User: The target is an HNH homing endonuclease from Pagevirus.

Target sequence: MKKLTFEFNPAPKPNYKRSKPTAKERGKFSSETILNIHIRDNGKCVCCGSGRVEAVPHHVIFRSQGGTGTEDNGVLVCSPCHLWAHGRADGPNGEPFNEGRKWFENYREENLL

Starting binder: QFLALFNFDFSAAESAKEFVRYLRRMIRELEKQGDDEQSRRIIRILRRMIRAFSRNGDDFFDQ

The two are predicted to dock like this:
């Protein structure tokens, strides 16, 4: 997703990319990645199907643990299921609070990889 | 790929308002292509996304 006009700017190098991101910056989703995830997930929470989704997808592998800002590490979630993923509430069908993180990791392995 | 049909540079957006402006432009382009089922689905998704970013998208752009 880039314009050809940008590449025709005179001397687009040498600081073309600024490639010194922190671990947090490496895990941030780009706007394009967020859009792609919303479209992939049909605008609905992948866990419960709710259309009341958060703007920023959930990082299945947490950013604090090296999770990347790539499409295969993001899923669209509603706020209740996002809380479940972090172990802060029971799941949408009464699942125990401490099973949500693994549920999303399994979802990623089965559907995104 | 859906995004390959559009020639937008989303990396230029620096705020939720700018990003929402790009999303609204995508809706207008889809409406120009006709009124088929796939376009209507994508427009619904984009409208939901606009609402979500209007609620709390500023957190995403506030680093």

Reply: All structures and binding effects here are computed, not measured.

User: Imagine the binder with A52V/F60L. A52 rests on target A55, while F60 contacts target K28, F29, I34 and V56 and hydrogen-bonds to K28 through its backbone. How would affinity compare?

Reply: Predicted affinity is far lower, so the starting design remains the current lead. V52 still meets target A55, but L60 keeps only target I34 and V56. Leucine may cover this patch less well than a flat ring, though either mutation could be responsible.

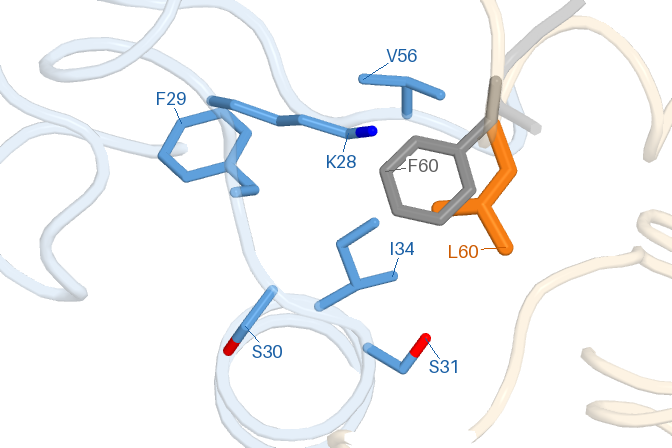
F60L beside target K28, F29, I34 and V56, with the old side chain gray, the new one orange and target residues blue. Throughout, dashed lines are the polar contacts of just the one model drawn; the text follows the consensus of the predictions, so the two can differ.

User: Is L3A/N56M beneficial? L3 lies against target E32, L35 and N36, and N56 grazes target A55.

Reply: Yes, predicted binding improves, making this the current lead. The binder shifts, A3 keeps target E32 and forms a backbone hydrogen bond with target N36, and M56 reaches target V56. Methionine plausibly suits that nonpolar spot better than asparagine, but neither mutation is tested alone.

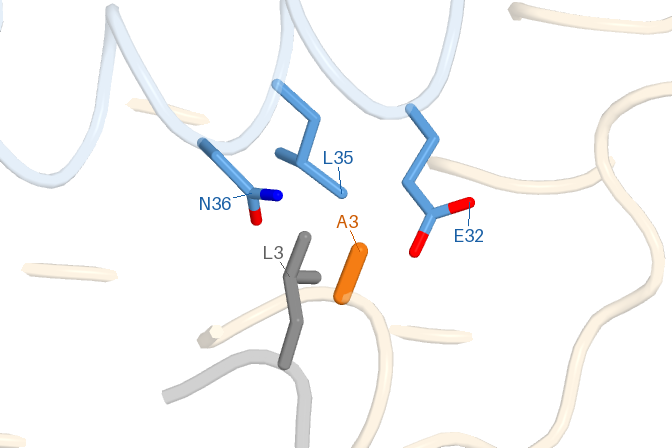
L3A near target E32, L35 and N36, with the old binder overlaid on the new pose.

User: True or false: F2V/G57P/D62A costs binding. F2 contacts target L35, N36 and I39, while G57 and D62 have no lasting contact.

Reply: False; predicted binding rises, and this becomes the current lead. V2 only brushes target I39, P57 stays clear, and A62 grazes target A23 and R26. In the shifted pose, binder F19 gains target L35. Proline may stiffen its loop, but the contacts leave the cause unclear.

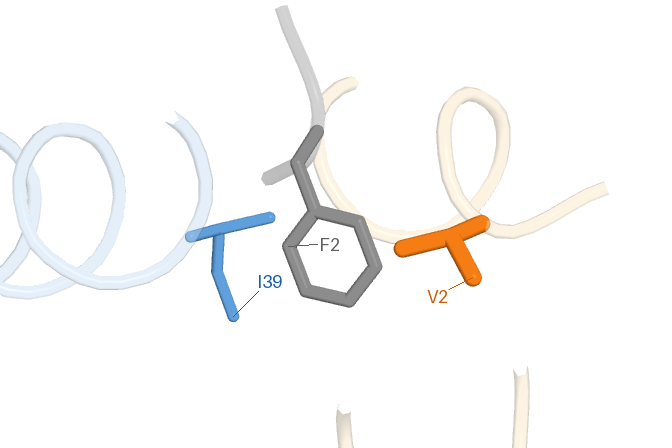
F2V near target I39, with the old binder overlaid on the new pose.

User: How would L23N/F53W/F61N compare? L23 sits on target L35, F53 on target I34 and A55, and F61 on target S31 and I34.

Reply: Predicted affinity is far lower, and the lead stays. No reliable pose emerges, so new contacts are unknown. Putting polar asparagines against greasy surface is a plausible cause, as is tryptophan's bulk.

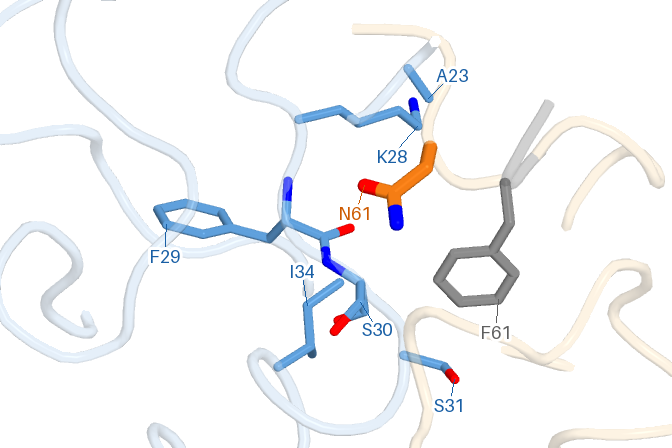
F61N near target S31 and I34, with the variant overlaid on the earlier pose.

User: Does A4R/A52M help? A4 has no steady contact, and A52 now only skims target A55.

Reply: No, it is predicted to be inconsequential, and is not kept. R4 finds no partner. M52 settles against target H38 and A55, but binder I45 leaves target G43 and binder R41 loosens on target N42, perhaps cancelling the gain.

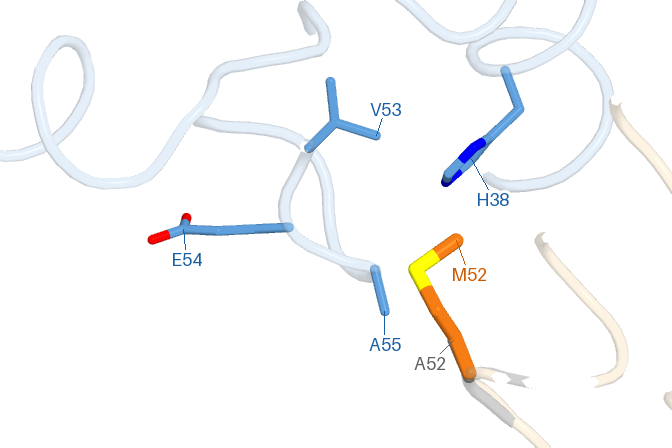
A52M near target H38 and A55, with the old binder overlaid on the new pose.

User: True or false: A4R/K17A/M26L costs binding. Of these, only M26 engages the target, at L35.

Reply: False; predicted binding is retained, and the lead is unchanged. R4 and A17 stay off the target, and L26 just brushes target L35, suggesting that this contact has some slack.

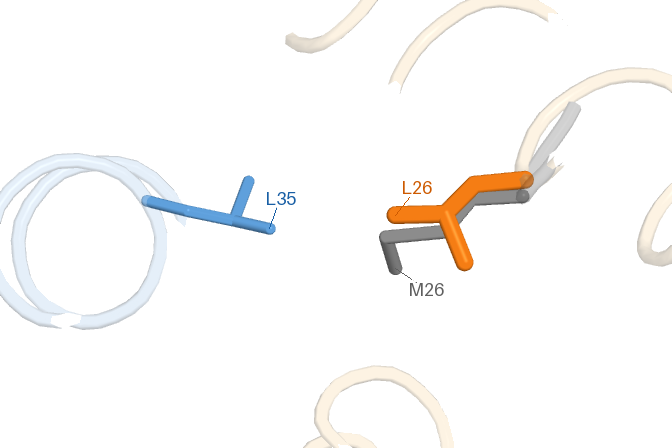
M26L beside target L35.

User: Imagine L46I/M56L. L46 lightly touches target L35 and I39, and M56 now grazes target A55 and V56. What happens to affinity?

Reply: It is predicted to fall sharply, so both are dropped. I46 loses target I39, L56 loses target V56, and the shifted pose takes binder F19 off target L35. Such light contacts hardly explain the drop; isoleucine's branching may disturb the third helix.

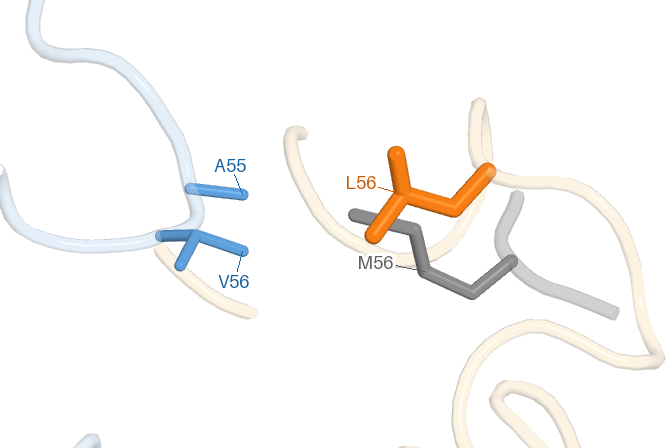
M56L beside target A55 and V56.

User: Is R41N/F53L beneficial? R41 leans on and hydrogen-bonds to target N42, and F53 covers target I34 and A55.

Reply: No, it is predicted to be strongly detrimental, and the lead stands. N41 scarcely reaches target N42, and L53 loses target I34. Both may be too short. The shift also brings binder R55 near target R52, where like charges could repel.

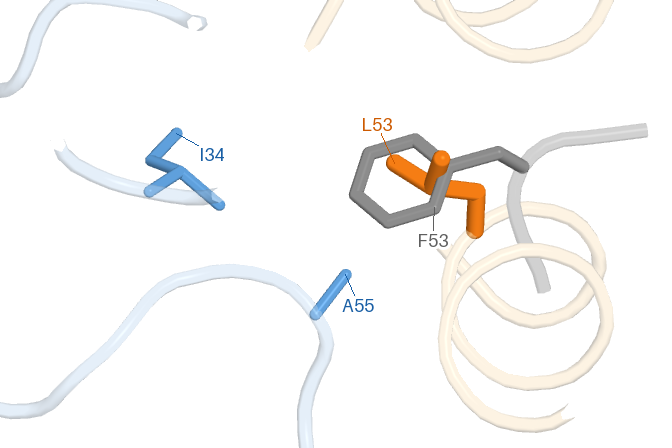
F53L beside target I34 and A55.

User: True or false: F19V/R48H/F61H costs binding. F19 rests on target S31 and L35, R48 skims target G51, and F61 meets target S31 and I34.

Reply: True, predicted binding falls, so the lead stays. V19 and H48 have no steady contact, and H61 only grazes target K28. Smaller or more polar replacements for the phenylalanines probably leave the target's helix less covered.

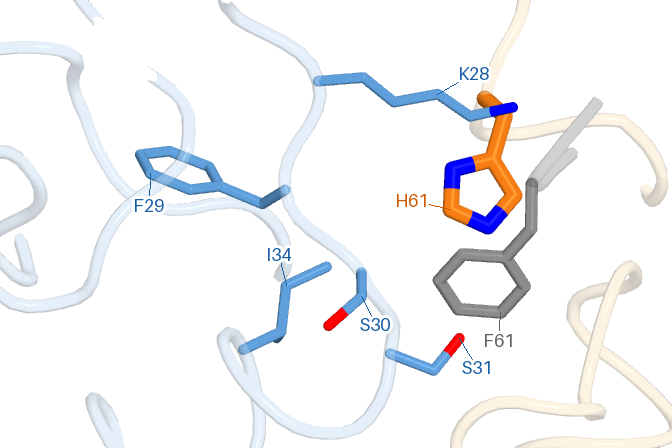
F61H near target K28, S31 and I34.

User: How would L23A/F60G compare? L23 contacts target L35, while F60 meets target V56 and keeps its backbone bond to target K28.

Reply: Predicted affinity is far lower, and neither is kept. Both positions lose contact, and binder F19 and M26 also leave target L35. Removing large nonpolar side chains likely undermines the surrounding packing too.

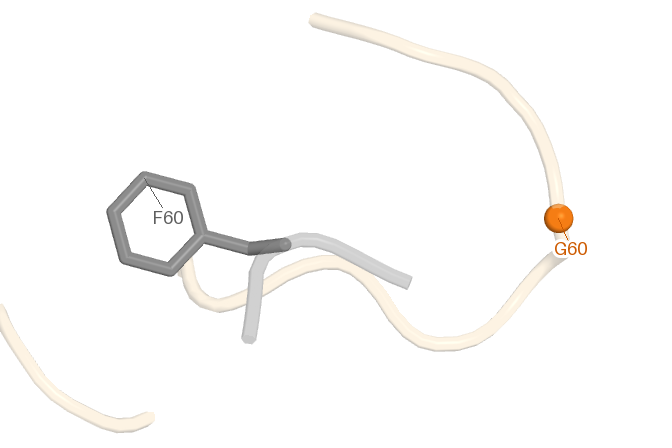
F60G, with the old binder overlaid on the new pose and no target residue close enough to draw.

User: Does D36T/I43V help? Neither residue steadily touches the target.

Reply: No, it makes little predicted difference, and the lead holds. The replacements also stay off the interface, which probably explains the tolerance.

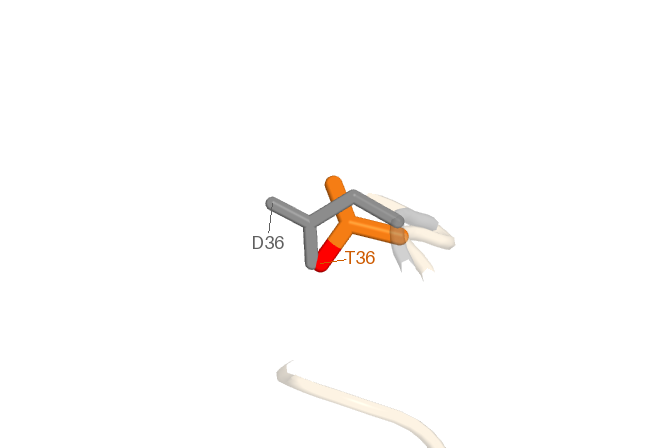
D36T, with no target residue close enough to draw.

User: True or false: F19L/F53W/M56F costs binding. F19 contacts target S31 and L35, F53 target I34 and A55, and M56 brushes target A55 and V56.

Reply: True, the predicted loss is large, and the lead stays. W53 keeps its partners, adds target V56 and hydrogen-bonds to the backbone of target A55. However, L19 loses target L35, F56 only skims target A55, and binder F61 leaves target S31. Added bulk may displace the binder just as the smaller residue 19 weakens its hold.

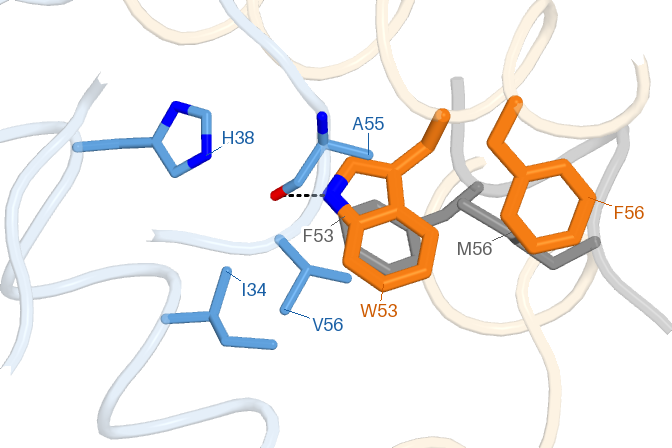
F53W/M56F near target I34, H38, A55 and V56.

User: Imagine F6L/A12M/A62G. F6 and A12 lack steady contacts, and A62 grazes target A23 and R26. How does affinity compare?

Reply: It is predicted to be lower, so these are dropped. L6 and M12 remain clear, and G62 brushes target K28. The pose shifts, pulling binder F19 from target L35 and binder I45 from target G43. The cause may be indirect, such as altered folding or a floppier tail.

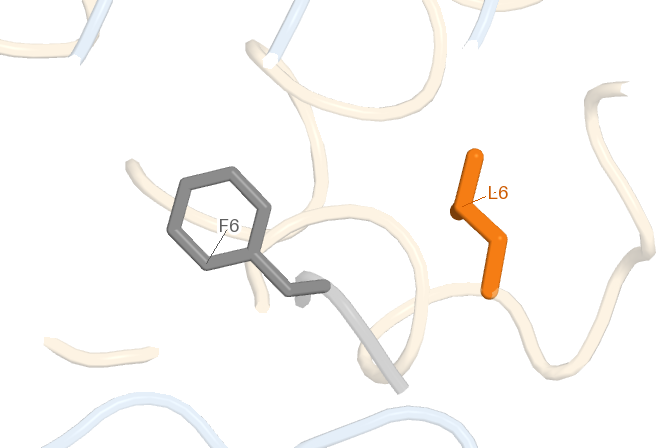
F6L, with the old binder overlaid on the new pose and no target residue close enough to draw.

User: Is F10I/R41H/F60W beneficial? F10 lies on target S31 and E32, R41 bonds to target N42, and F60 engages target K28 and V56.

Reply: No, it is predicted to be detrimental, and the lead remains. I10 keeps only target E32, while H41 preserves the target N42 bond. W60 contacts target I34 and V56 but loses the bond to target K28, as leucine and glycine did. Phenylalanine may position that backbone best.

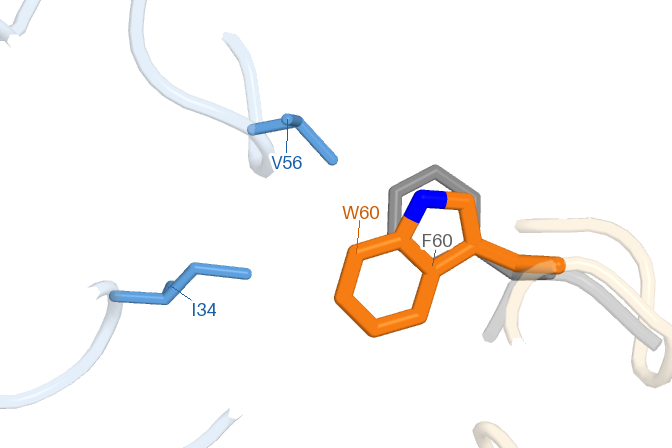
F60W near target I34 and V56, with the old binder overlaid on the new pose.

User: True or false: F10N/A13R/A62V costs binding. F10 contacts target S31 and E32, A13 skims target S31, and A62 grazes target A23 and R26.

Reply: False; predicted binding improves, and this becomes the current lead. N10 leaves the interface, R13 forms a salt bridge with target E32, and V62 keeps the same light contacts. Binder F8 now settles on target S31, E32 and L35. The charge pair and this substitute ring may both contribute.

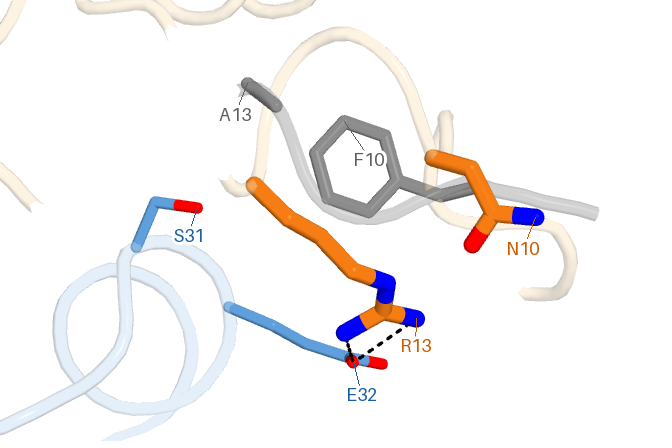
F10N/A13R near target S31 and E32, with the old binder overlaid on the new pose.

User: How would F8L/A52G/M56G compare? F8 covers target S31, E32 and L35, A52 skims target A55, and M56 grazes target A55 and V56.

Reply: Predicted affinity is far lower, and the lead stays. The model finds no dependable pose. Losing the ring could matter, and glycines may destabilize the third helix and the loop after it.

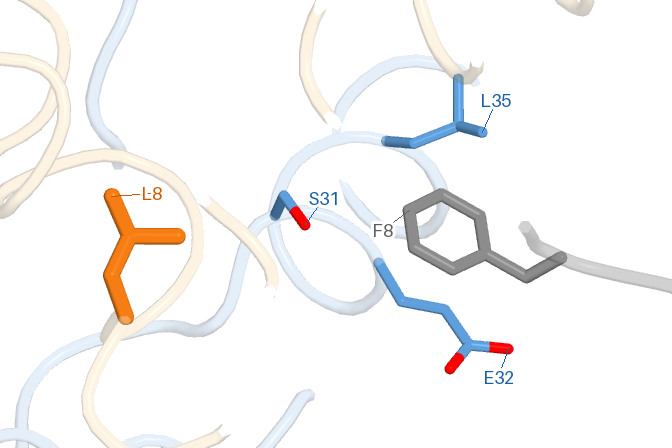
F8L near target S31, E32 and L35, with the variant overlaid on the earlier pose.

User: Which design comes out best?

Reply: The one combining L3A/N56M, F2V/G57P/D62A and F10N/A13R/A62V. It is predicted to bind far better than the start, with a confidently modelled interface.

Final binder: QVAALFNFDNSARESAKEFVRYLRRMIRELEKQGDDEQSRRIIRILRRMIRAFSRMPDDFFVQ

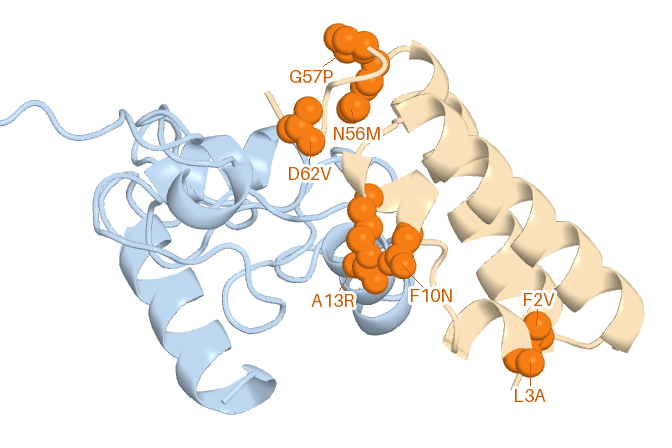
The whole final complex, with the target pale blue, the binder pale orange and side chains that differ from the start as orange spheres.

User: What does this target want from a binder?

Reply: The predictions favor broad nonpolar coverage of the target helix carrying S31, I34, L35 and H38. Binder F8, F19, L23, M26 and M49 gather around target L35, F53 and F61 cover target I34, and I45 meets target H38, N42 and G43. Binder F60 rests on target V56 while its backbone bonds to target K28. At the edge, a positive side chain at binder position 13 appears to suit target E32.

They favor keeping phenylalanine at binder positions 8, 19, 53, 60 and 61, and leucine at 23. Variants that shrink these residues, make them polar or introduce tryptophan all fare worse, though always alongside other mutations, so individual blame is uncertain. Methionine at binder position 56 also looks worth keeping, while positions 4, 17, 36 and 43 tolerate the changes tried. The predictions argue against new glycines near the binder's C-terminus, and against extra local contacts that come at the expense of covering target L35.